The target is a DNA-binding protein, or possibly one domain of it, and the binder is a 92-residue minibinder.

Target sequence: MERSRDWFDQAQGDLDHAKSDAERGFHEWSCFSSQQAAEKAVKAVFQRMGGEAWGHSVADLLAELSRHRPVPKDLHDAALELDKAYIPTRNPNAHPSGSPRTRYTQEEASRLINHADKTVRFCADLLA

Starting binder: SLNDADFTPEEVEEYRKEAAAHAELFQEEIEKARKLKAAGNLSEAAKNKLRNDLNYQIMKAEFYLDNPLESFSDEEIAELEDILAQGKELVA

Predicted starting complex, target first:
Amino acid sequence: MERSRDWFDQAQGDLDHAKSDAERGFHEWSCFSSQQAAEKAVKAVFQRMGGEAWGHSVADLLAELSRHRPVPKDLHDAALELDKAYIPTRNPNAHPSGSPRTRYTQEEASRLINHADKTVRFCADLLA
Amino acid sequence: SLNDADFTPEEVEEYRKEAAAHAELFQEEIEKARKLKAAGNLSEAAKNKLRNDLNYQIMKAEFYLDNPLESFSDEEIAELEDILAQGKELVA
Repeated sequence: MERSRDWFDQAQGDLDHAKSDAERGFHEWSCFSSQQAAEKAVKAVFQRMGGEAWGHSVADLLAELSRHRPVPKDLHDAALELDKAYIPTRNPNAHPSGSPRTRYTQEEASRLINHADKTVRFCADLLA
Repeated sequence: SLNDADFTPEEVEEYRKEAAAHAELFQEEIEKARKLKAAGNLSEAAKNKLRNDLNYQIMKAEFYLDNPLESFSDEEIAELEDILAQGKELVA
């Protein structure tokens, strides 16, 4: 019944992992975990509302949420950037950690952590 | 697997270093999890955090095992397989 807490706890864990990986220079894993944190935070809100949300796009999840709650435009814009860091496992040349060619900078990792933090805080307010 | 010839030597070296650093961190998380379980009396929040932390490392190990460089040694692969098995046992 309280599966919303499980999703949100996972979202907080992913945000912590994003911060820890960025500090260690694992910028690609940090960006992936930032996207995961935001995705799971929005899914936690859907679970609380008695619905289900499918897929991995934060932007799509927030668009659907906006049909029920006001969602600030800056979170939607942040979600578009976060979604660039999510790479489906079915495409081995576009993996989340980045193949040897895919690189994220420390500045990009920090920016995505901020995007995820804002999304997680927004979802926490809705769950309060 | 990833063909080393598709990448520069620098790209290959960095990927290998990242996998090794992850394996080291996963081993640390396994050790931490074993100590916490042996101590007992974990709250539900602490159990959830431990599970979340191990599941993160499991996902990374699975990534490297699904996407190894052709030049990964048998020892590198065996290490990832061993820590993956230990992590999965601990979250079961």

The site combines a helical surface, bearing target H17, D21, R24, F26 and W29, with a loop region around target P100 and R101. All structures and binding outcomes here are predictions, with no affinity measurements behind them. Each mutant is compared with the template, the best design so far, and its substitutions carry forward only if it becomes the new template.

## Mutant 1

Binder Y64 hydrogen-bonds to target W29 and rests against it, while binder N67 grazes target P92. What do Y64F and N67Y do?

The mutant scores about level with the template. Y67 settles against target P92, but F64 nearly loses target W29, and binder Y56 stops packing against target S33. The gain and losses may cancel.

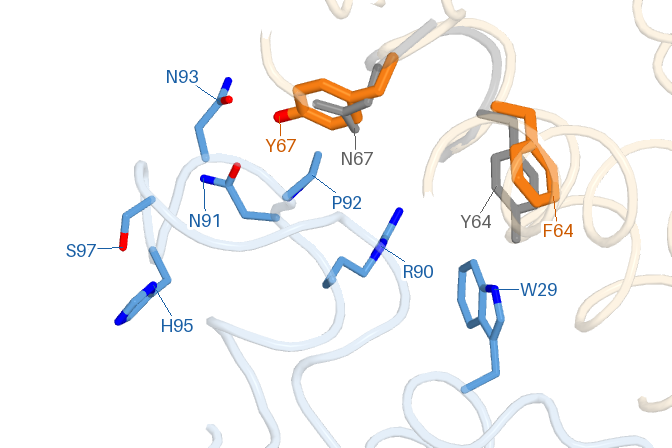
N67Y and Y64F near target W29 and P92, with old side chains gray, new ones orange and target residues blue. Here and below, any dashes link polar atoms that lie close in one sampled model; the discussion ignores those that don't recur across predictions.

## Mutant 2

Binder L25, in helix 1, lies against target R24, and binder D53, in helix 2, hydrogen-bonds to target H17. How do L25D and D53L fare?

They are predicted to weaken binding. D25 forms a salt bridge with target R24, while L53 hardly reaches target H17. The new charge pair apparently cannot repay the lost packing and hydrogen bond.

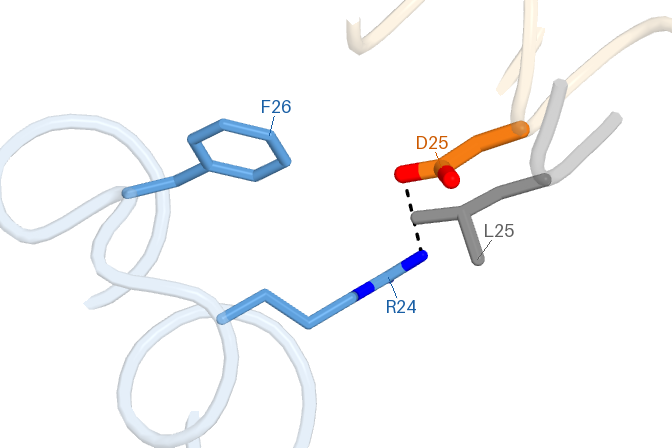
L25D beside target R24 and F26.

## Mutant 3

Binder K60, in helix 2, forms a salt bridge with target D21 and leans on target W29. What happens when K60L accompanies L25F, at the contact with target R24?

Predicted binding is little changed. F25 keeps the contact with target R24. L60 still meets target W29 but cannot form the bridge, and binder M59 loses that tryptophan. The aromatic ring at 25 may offset these losses.

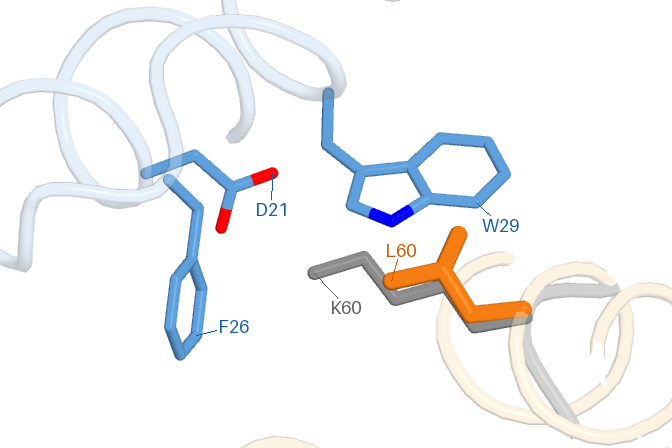
K60L with target D21, F26 and W29.

## Mutant 4

Binder F7, in a loop, rests on target P100 and R101. What follows from F7H together with K60E, which replaces the partner of target D21?

The mutant scores far below the template. No reliable bound arrangement emerges, so its contacts are unknown. Repulsion between E60 and target D21 is plausible, though the more polar H7 could also contribute.

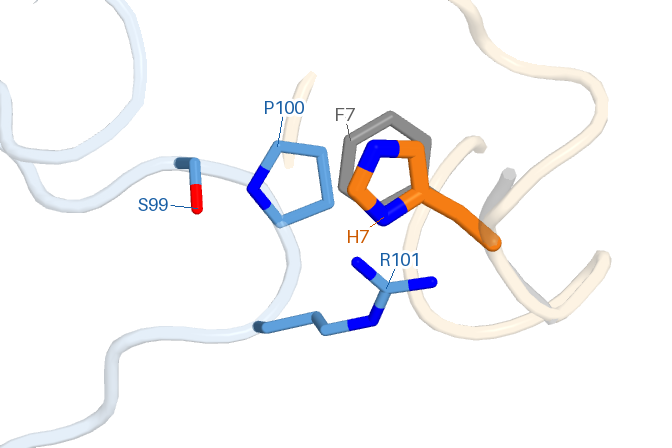
F7H, overlaid on the template's pose, near target S99, P100 and R101.

## Mutant 5

Binder L2 touches target P100. Binder Y56, in helix 2, sits against target H17, D21 and S33, hydrogen-bonding to the aspartate and serine. How do L2M and Y56V compare?

They roughly match the template in silico. V56 retains only target H17, while M2 reaches target H95 and P100. The binder shifts, and its E11 and E14 form salt bridges with target R103, perhaps compensating for the missing tyrosine.

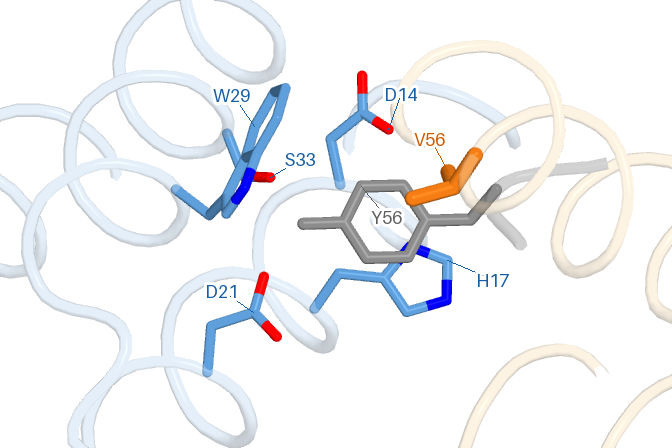
Y56V among target H17, D21, W29 and S33.

## Mutant 6

With binder L25 against target R24 and binder D53 bonded to target H17, what is the effect of L25R and D53S?

This pair is predicted to diminish binding. R25 still contacts target R24 but brings positive charges together, and S53 only brushes target H17. Repulsion, the lost hydrogen bond or both could be responsible.

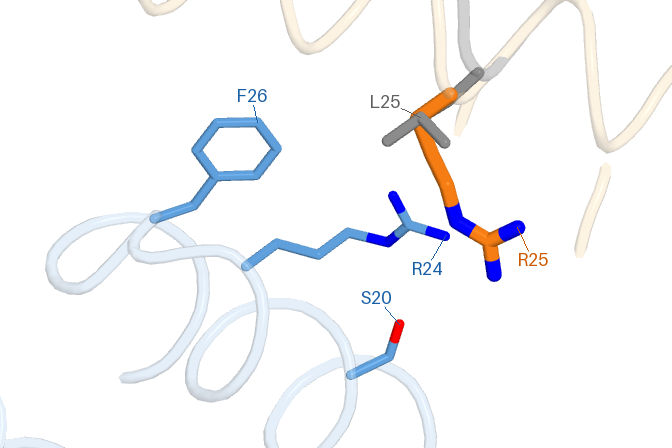
L25R near target S20, R24 and F26.

## Mutant 7

In binder helix 1, Y15 contacts target P100 and A21 contacts target F26. What comes of enlarging both, with Y15W and A21L?

Binding is predicted to stay about the same. W15 finds no lasting contact, and L21 meets target F26 as alanine did. The extra bulk seems to add nothing, and Y15's contact may be dispensable.

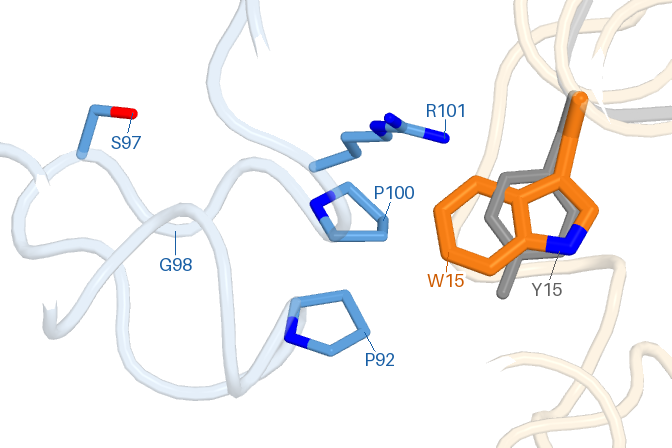
Y15W with target G98, P100 and R101.

## Mutant 8

Binder K60 pairs with target D21 and lies along target W29. What does K60S do alone?

It underperforms in silico. S60 still touches target W29, but the salt bridge disappears. Binder Y56 and M59 lose packing against target S33 and W29, respectively, although binder H22 gains target F26 and W29. Lysine probably contributes both charge and a long nonpolar stem, which leucine could partly imitate.

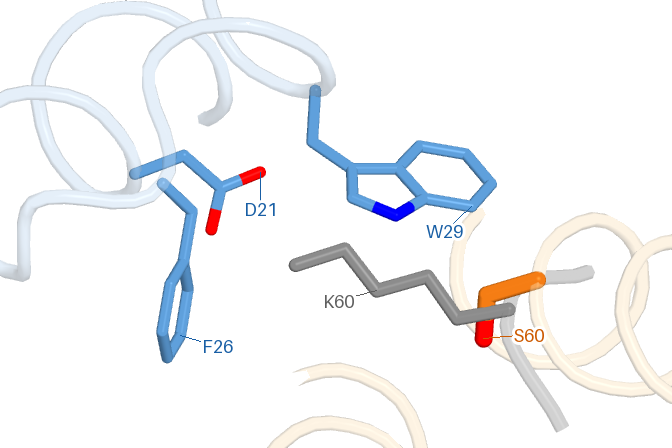
K60S beside target D21, F26 and W29.

## Mutant 9

Binder D6, in a loop, has a backbone hydrogen bond with target R101, and binder Y56 engages target H17, D21 and S33. What do D6W and Y56V yield?

The result scores below the template. W6 has no stable partner and V56 keeps only target H17, which binder D53 also presses against in a shifted pose. Y56V was tolerated alongside L2M, so either D6W is costly or the earlier compensation is missing.

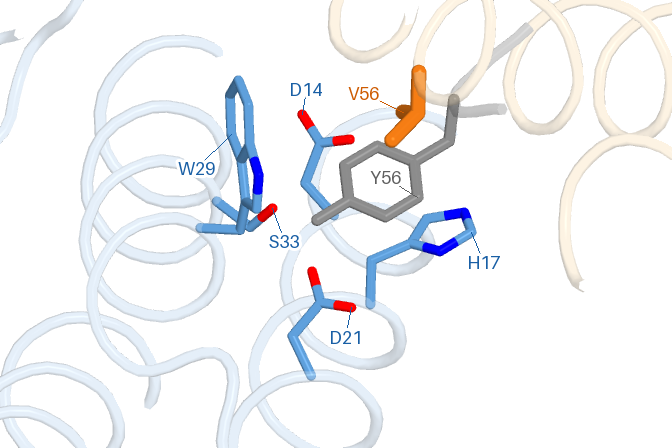
Y56V facing target H17, D21 and S33.

## Mutant 10

Binder M59 lies against target W29 and F32, next to the bridge from binder K60 to target D21. How do M59E and K60P perform?

Together they are predicted to weaken binding. E59 retains only target F32, and P60 only target W29. The binder shifts, bringing its F7 to target G98 and its H22 to target W29. Likely costs include the lost bridge, a charge against an aromatic surface and proline's disruption of helix 2.

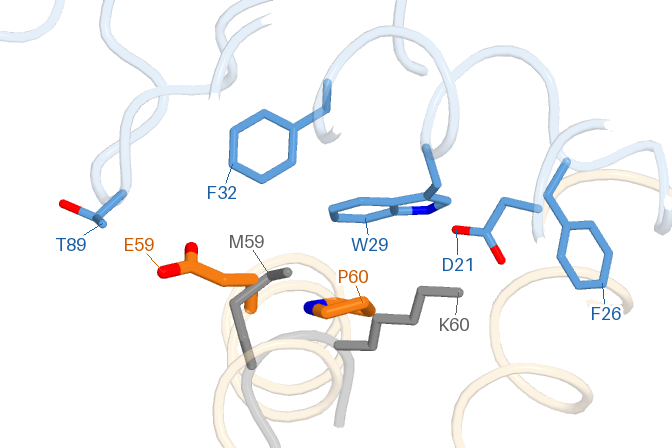
M59E and K60P near target D21, W29 and F32.

## Mutant 11

Binder L25 rests against target R24. What does L25Y do?

It is predicted to strengthen binding, and the mutant becomes the template. Y25 spans target R24 and F26, and binder E28 gains a salt bridge with target R24. A broad, uncharged ring probably suits the flat arginine group and its aromatic neighbor.

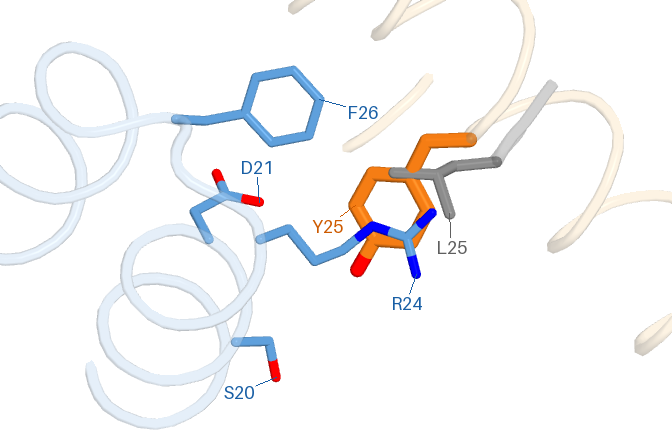
L25Y with target S20, D21, R24 and F26.

## Mutant 12

In this template, binder N52 skims target G13 and H17, while binder D53 hydrogen-bonds to that histidine. What about N52Q with D53K?

The pair makes little difference in silico. Q52 only brushes target D9, Q10, G13 and H17, and K53 gives up the hydrogen bond. That bond thus seems dispensable, suggesting that charge at binder position 25 contributed to the earlier setbacks.

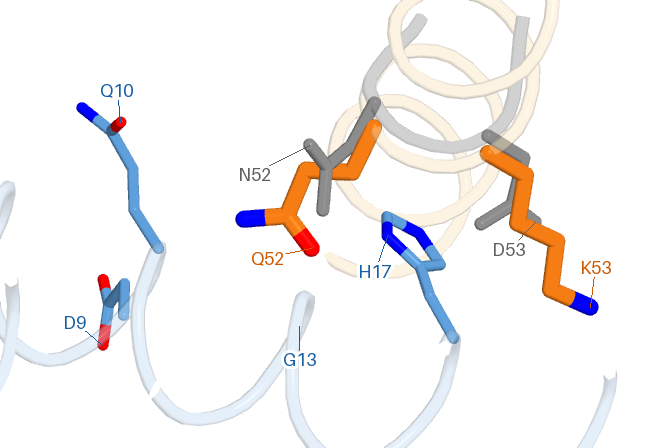
N52Q and D53K near target D9, Q10, G13 and H17.

## Mutant 13

Binder N52 lightly touches target G13 and H17, and binder N55, also in helix 2, has no regular contact. How do N52H and N55E fare?

They outperform the template in silico and are both carried forward. H52 nestles against target Q10, G13 and H17, hydrogen-bonding to target D14 and the backbone of target Q10. Binder N67 also gains packing against target P92. E55 remains unengaged, so histidine's polar ring is the likelier cause, though neither substitution is tested alone.

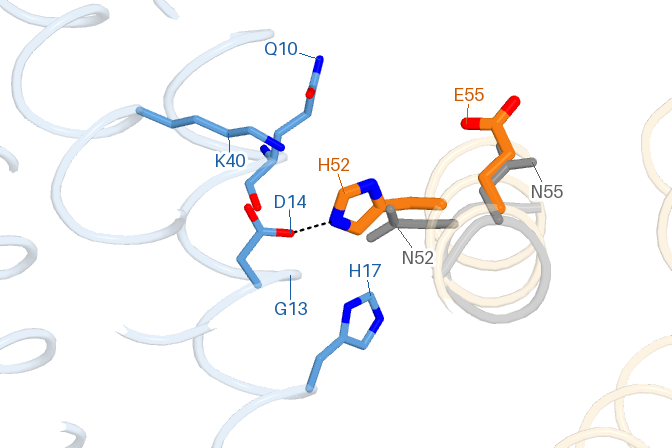
N52H and N55E with target Q10, G13, D14, H17 and K40.

## Mutant 14

Binder E11, in helix 1, now just reaches target S97, while binder Y25 covers target R24 and F26. What results from E11D and Y25F?

The mutant scores on a par with the template. D11 forms a salt bridge with target R103 and joins binder F7 and Y15 against target P100. However, F25 loses target F26, binder E28 loses its bridge, and binder Y56 loses its hydrogen bond to target S33. The trade appears even.

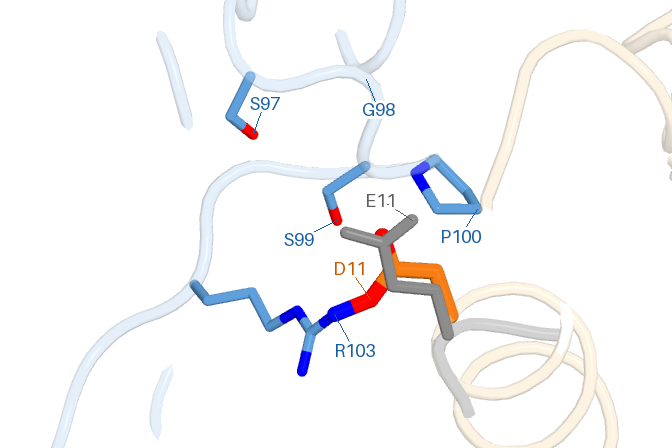
E11D near target S97, P100 and R103.

## Mutant 15

Binder F7 now lies against target P96 and S97, and binder H22, in helix 1, grazes target F26. What do F7Y and H22Q bring?

They are predicted to boost binding, and both enter the template. The pose shifts, with Y7 against target P100 and R101, and Q22 against target F26 and W29. A closer fit at either patch could explain the gain.

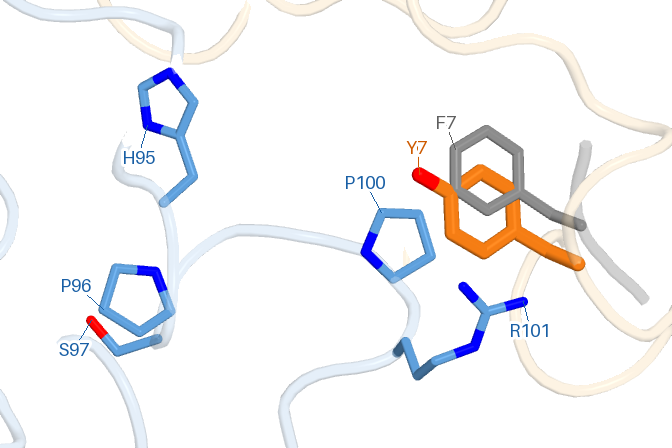
F7Y with target P96, S97, P100 and R101.

## Mutant 16

Binder L2, in the opening loop, contacts target P100. What is the effect of L2Q?

Predicted binding holds roughly steady. Q2 has no persistent contact, but binder E18 and Q22 gain hydrogen bonds to target W29 and D21, respectively, and binder F63 meets target P96. These may balance the loss, or the leucine may matter little.

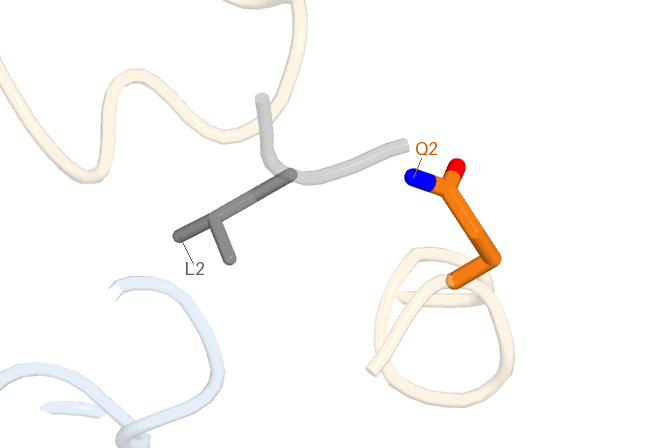
L2Q, with the old binder overlaid on the new pose and no target residue close enough to draw.

## Mutant 17

Binder Y7 rests on target P100 and R101, and binder E11 also meets that proline. How do Y7L and E11S compare?

They run about even with the template in silico. L7 keeps target P100, which S11 scarcely reaches. As the pose shifts, binder E14 forms a salt bridge with target R103, while binder E18 contacts target F26 and hydrogen-bonds to target W29. This region seems able to exchange one set of contacts for another.

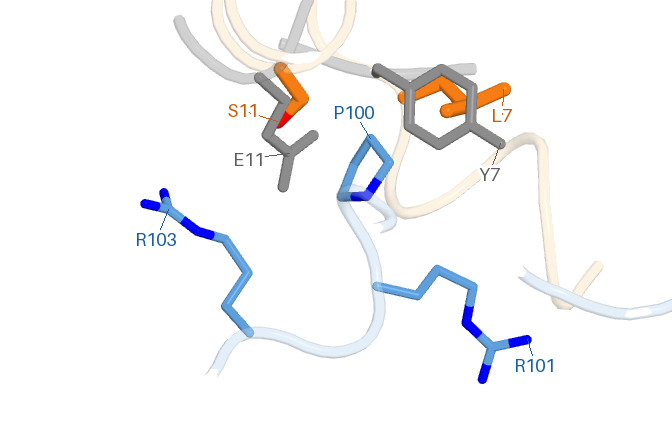
Y7L and E11S beside target P100, R101 and R103.

## Mutant 18

Binder E28 and K60 form salt bridges with target R24 and D21, respectively, and the lysine also touches target W29. What happens with E28N and K60H?

They are predicted to weaken binding sharply. N28 disengages, and H60 retains only target W29. Binder Q22 loses that tryptophan, and binder H52 loses its bond to the backbone of target Q10. Removing the charge pairs together probably explains much of the drop.

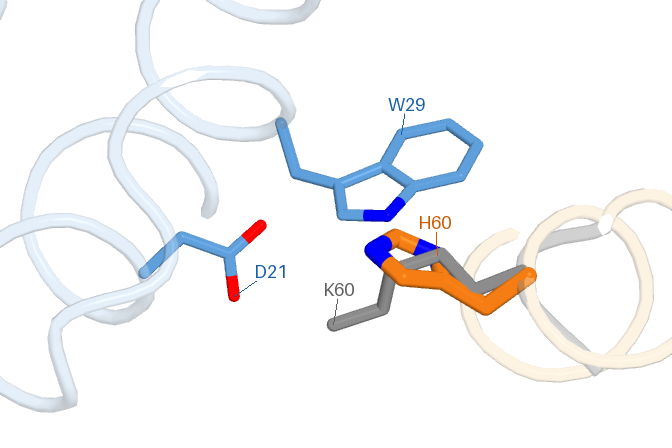
K60H with target D21 and W29.

## What the target favors

The best design is mutant 15, which carries F7Y, H22Q, L25Y, N52H and N55E and scores far above the starting binder.

Final binder: SLNDADYTPEEVEEYRKEAAAQAEYFQEEIEKARKLKAAGNLSEAAKNKLRHDLEYQIMKAEFYLDNPLESFSDEEIAELEDILAQGKELVA

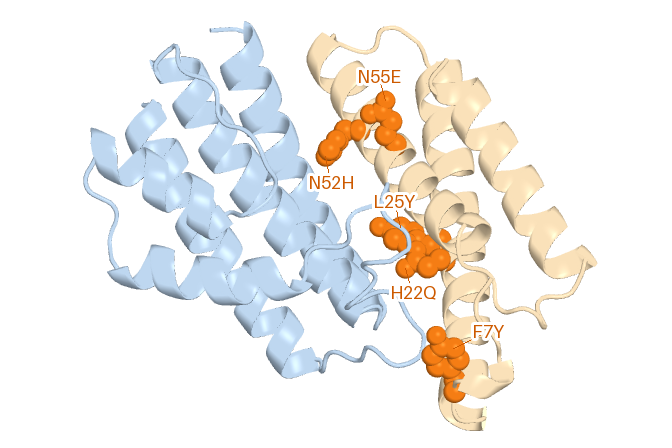
The final complex, with the target pale blue, the binder pale orange and side chains that differ from the start as orange spheres.

The predictions favor aromatic packing flanked by matched charges. In binder helix 1, they favor tyrosine at 25 against target R24 and F26, the only gain traced to a single substitution, with binder E28 nearby to pair with the arginine. In helix 2, they favor lysine at 60 to reach target D21 across target W29, and histidine at 52 to pack and hydrogen-bond near target Q10 and D14. Binder M59, F63 and Y64 supply nonpolar and aromatic surfaces around target W29, while binder Y56 bonds to target D21 and S33, although none is tested alone.

Binder Y7 and Q22 are favored as a pair, but contacts with the target loop are adaptable, and binder positions 2, 7, 11 and 15 each tolerate some change.

The predictions argue against serine at binder position 60. On the less certain evidence of paired substitutions, they also discourage glutamate, proline or histidine there, either charge at 25, an acid at 59, and D6W combined with Y56V.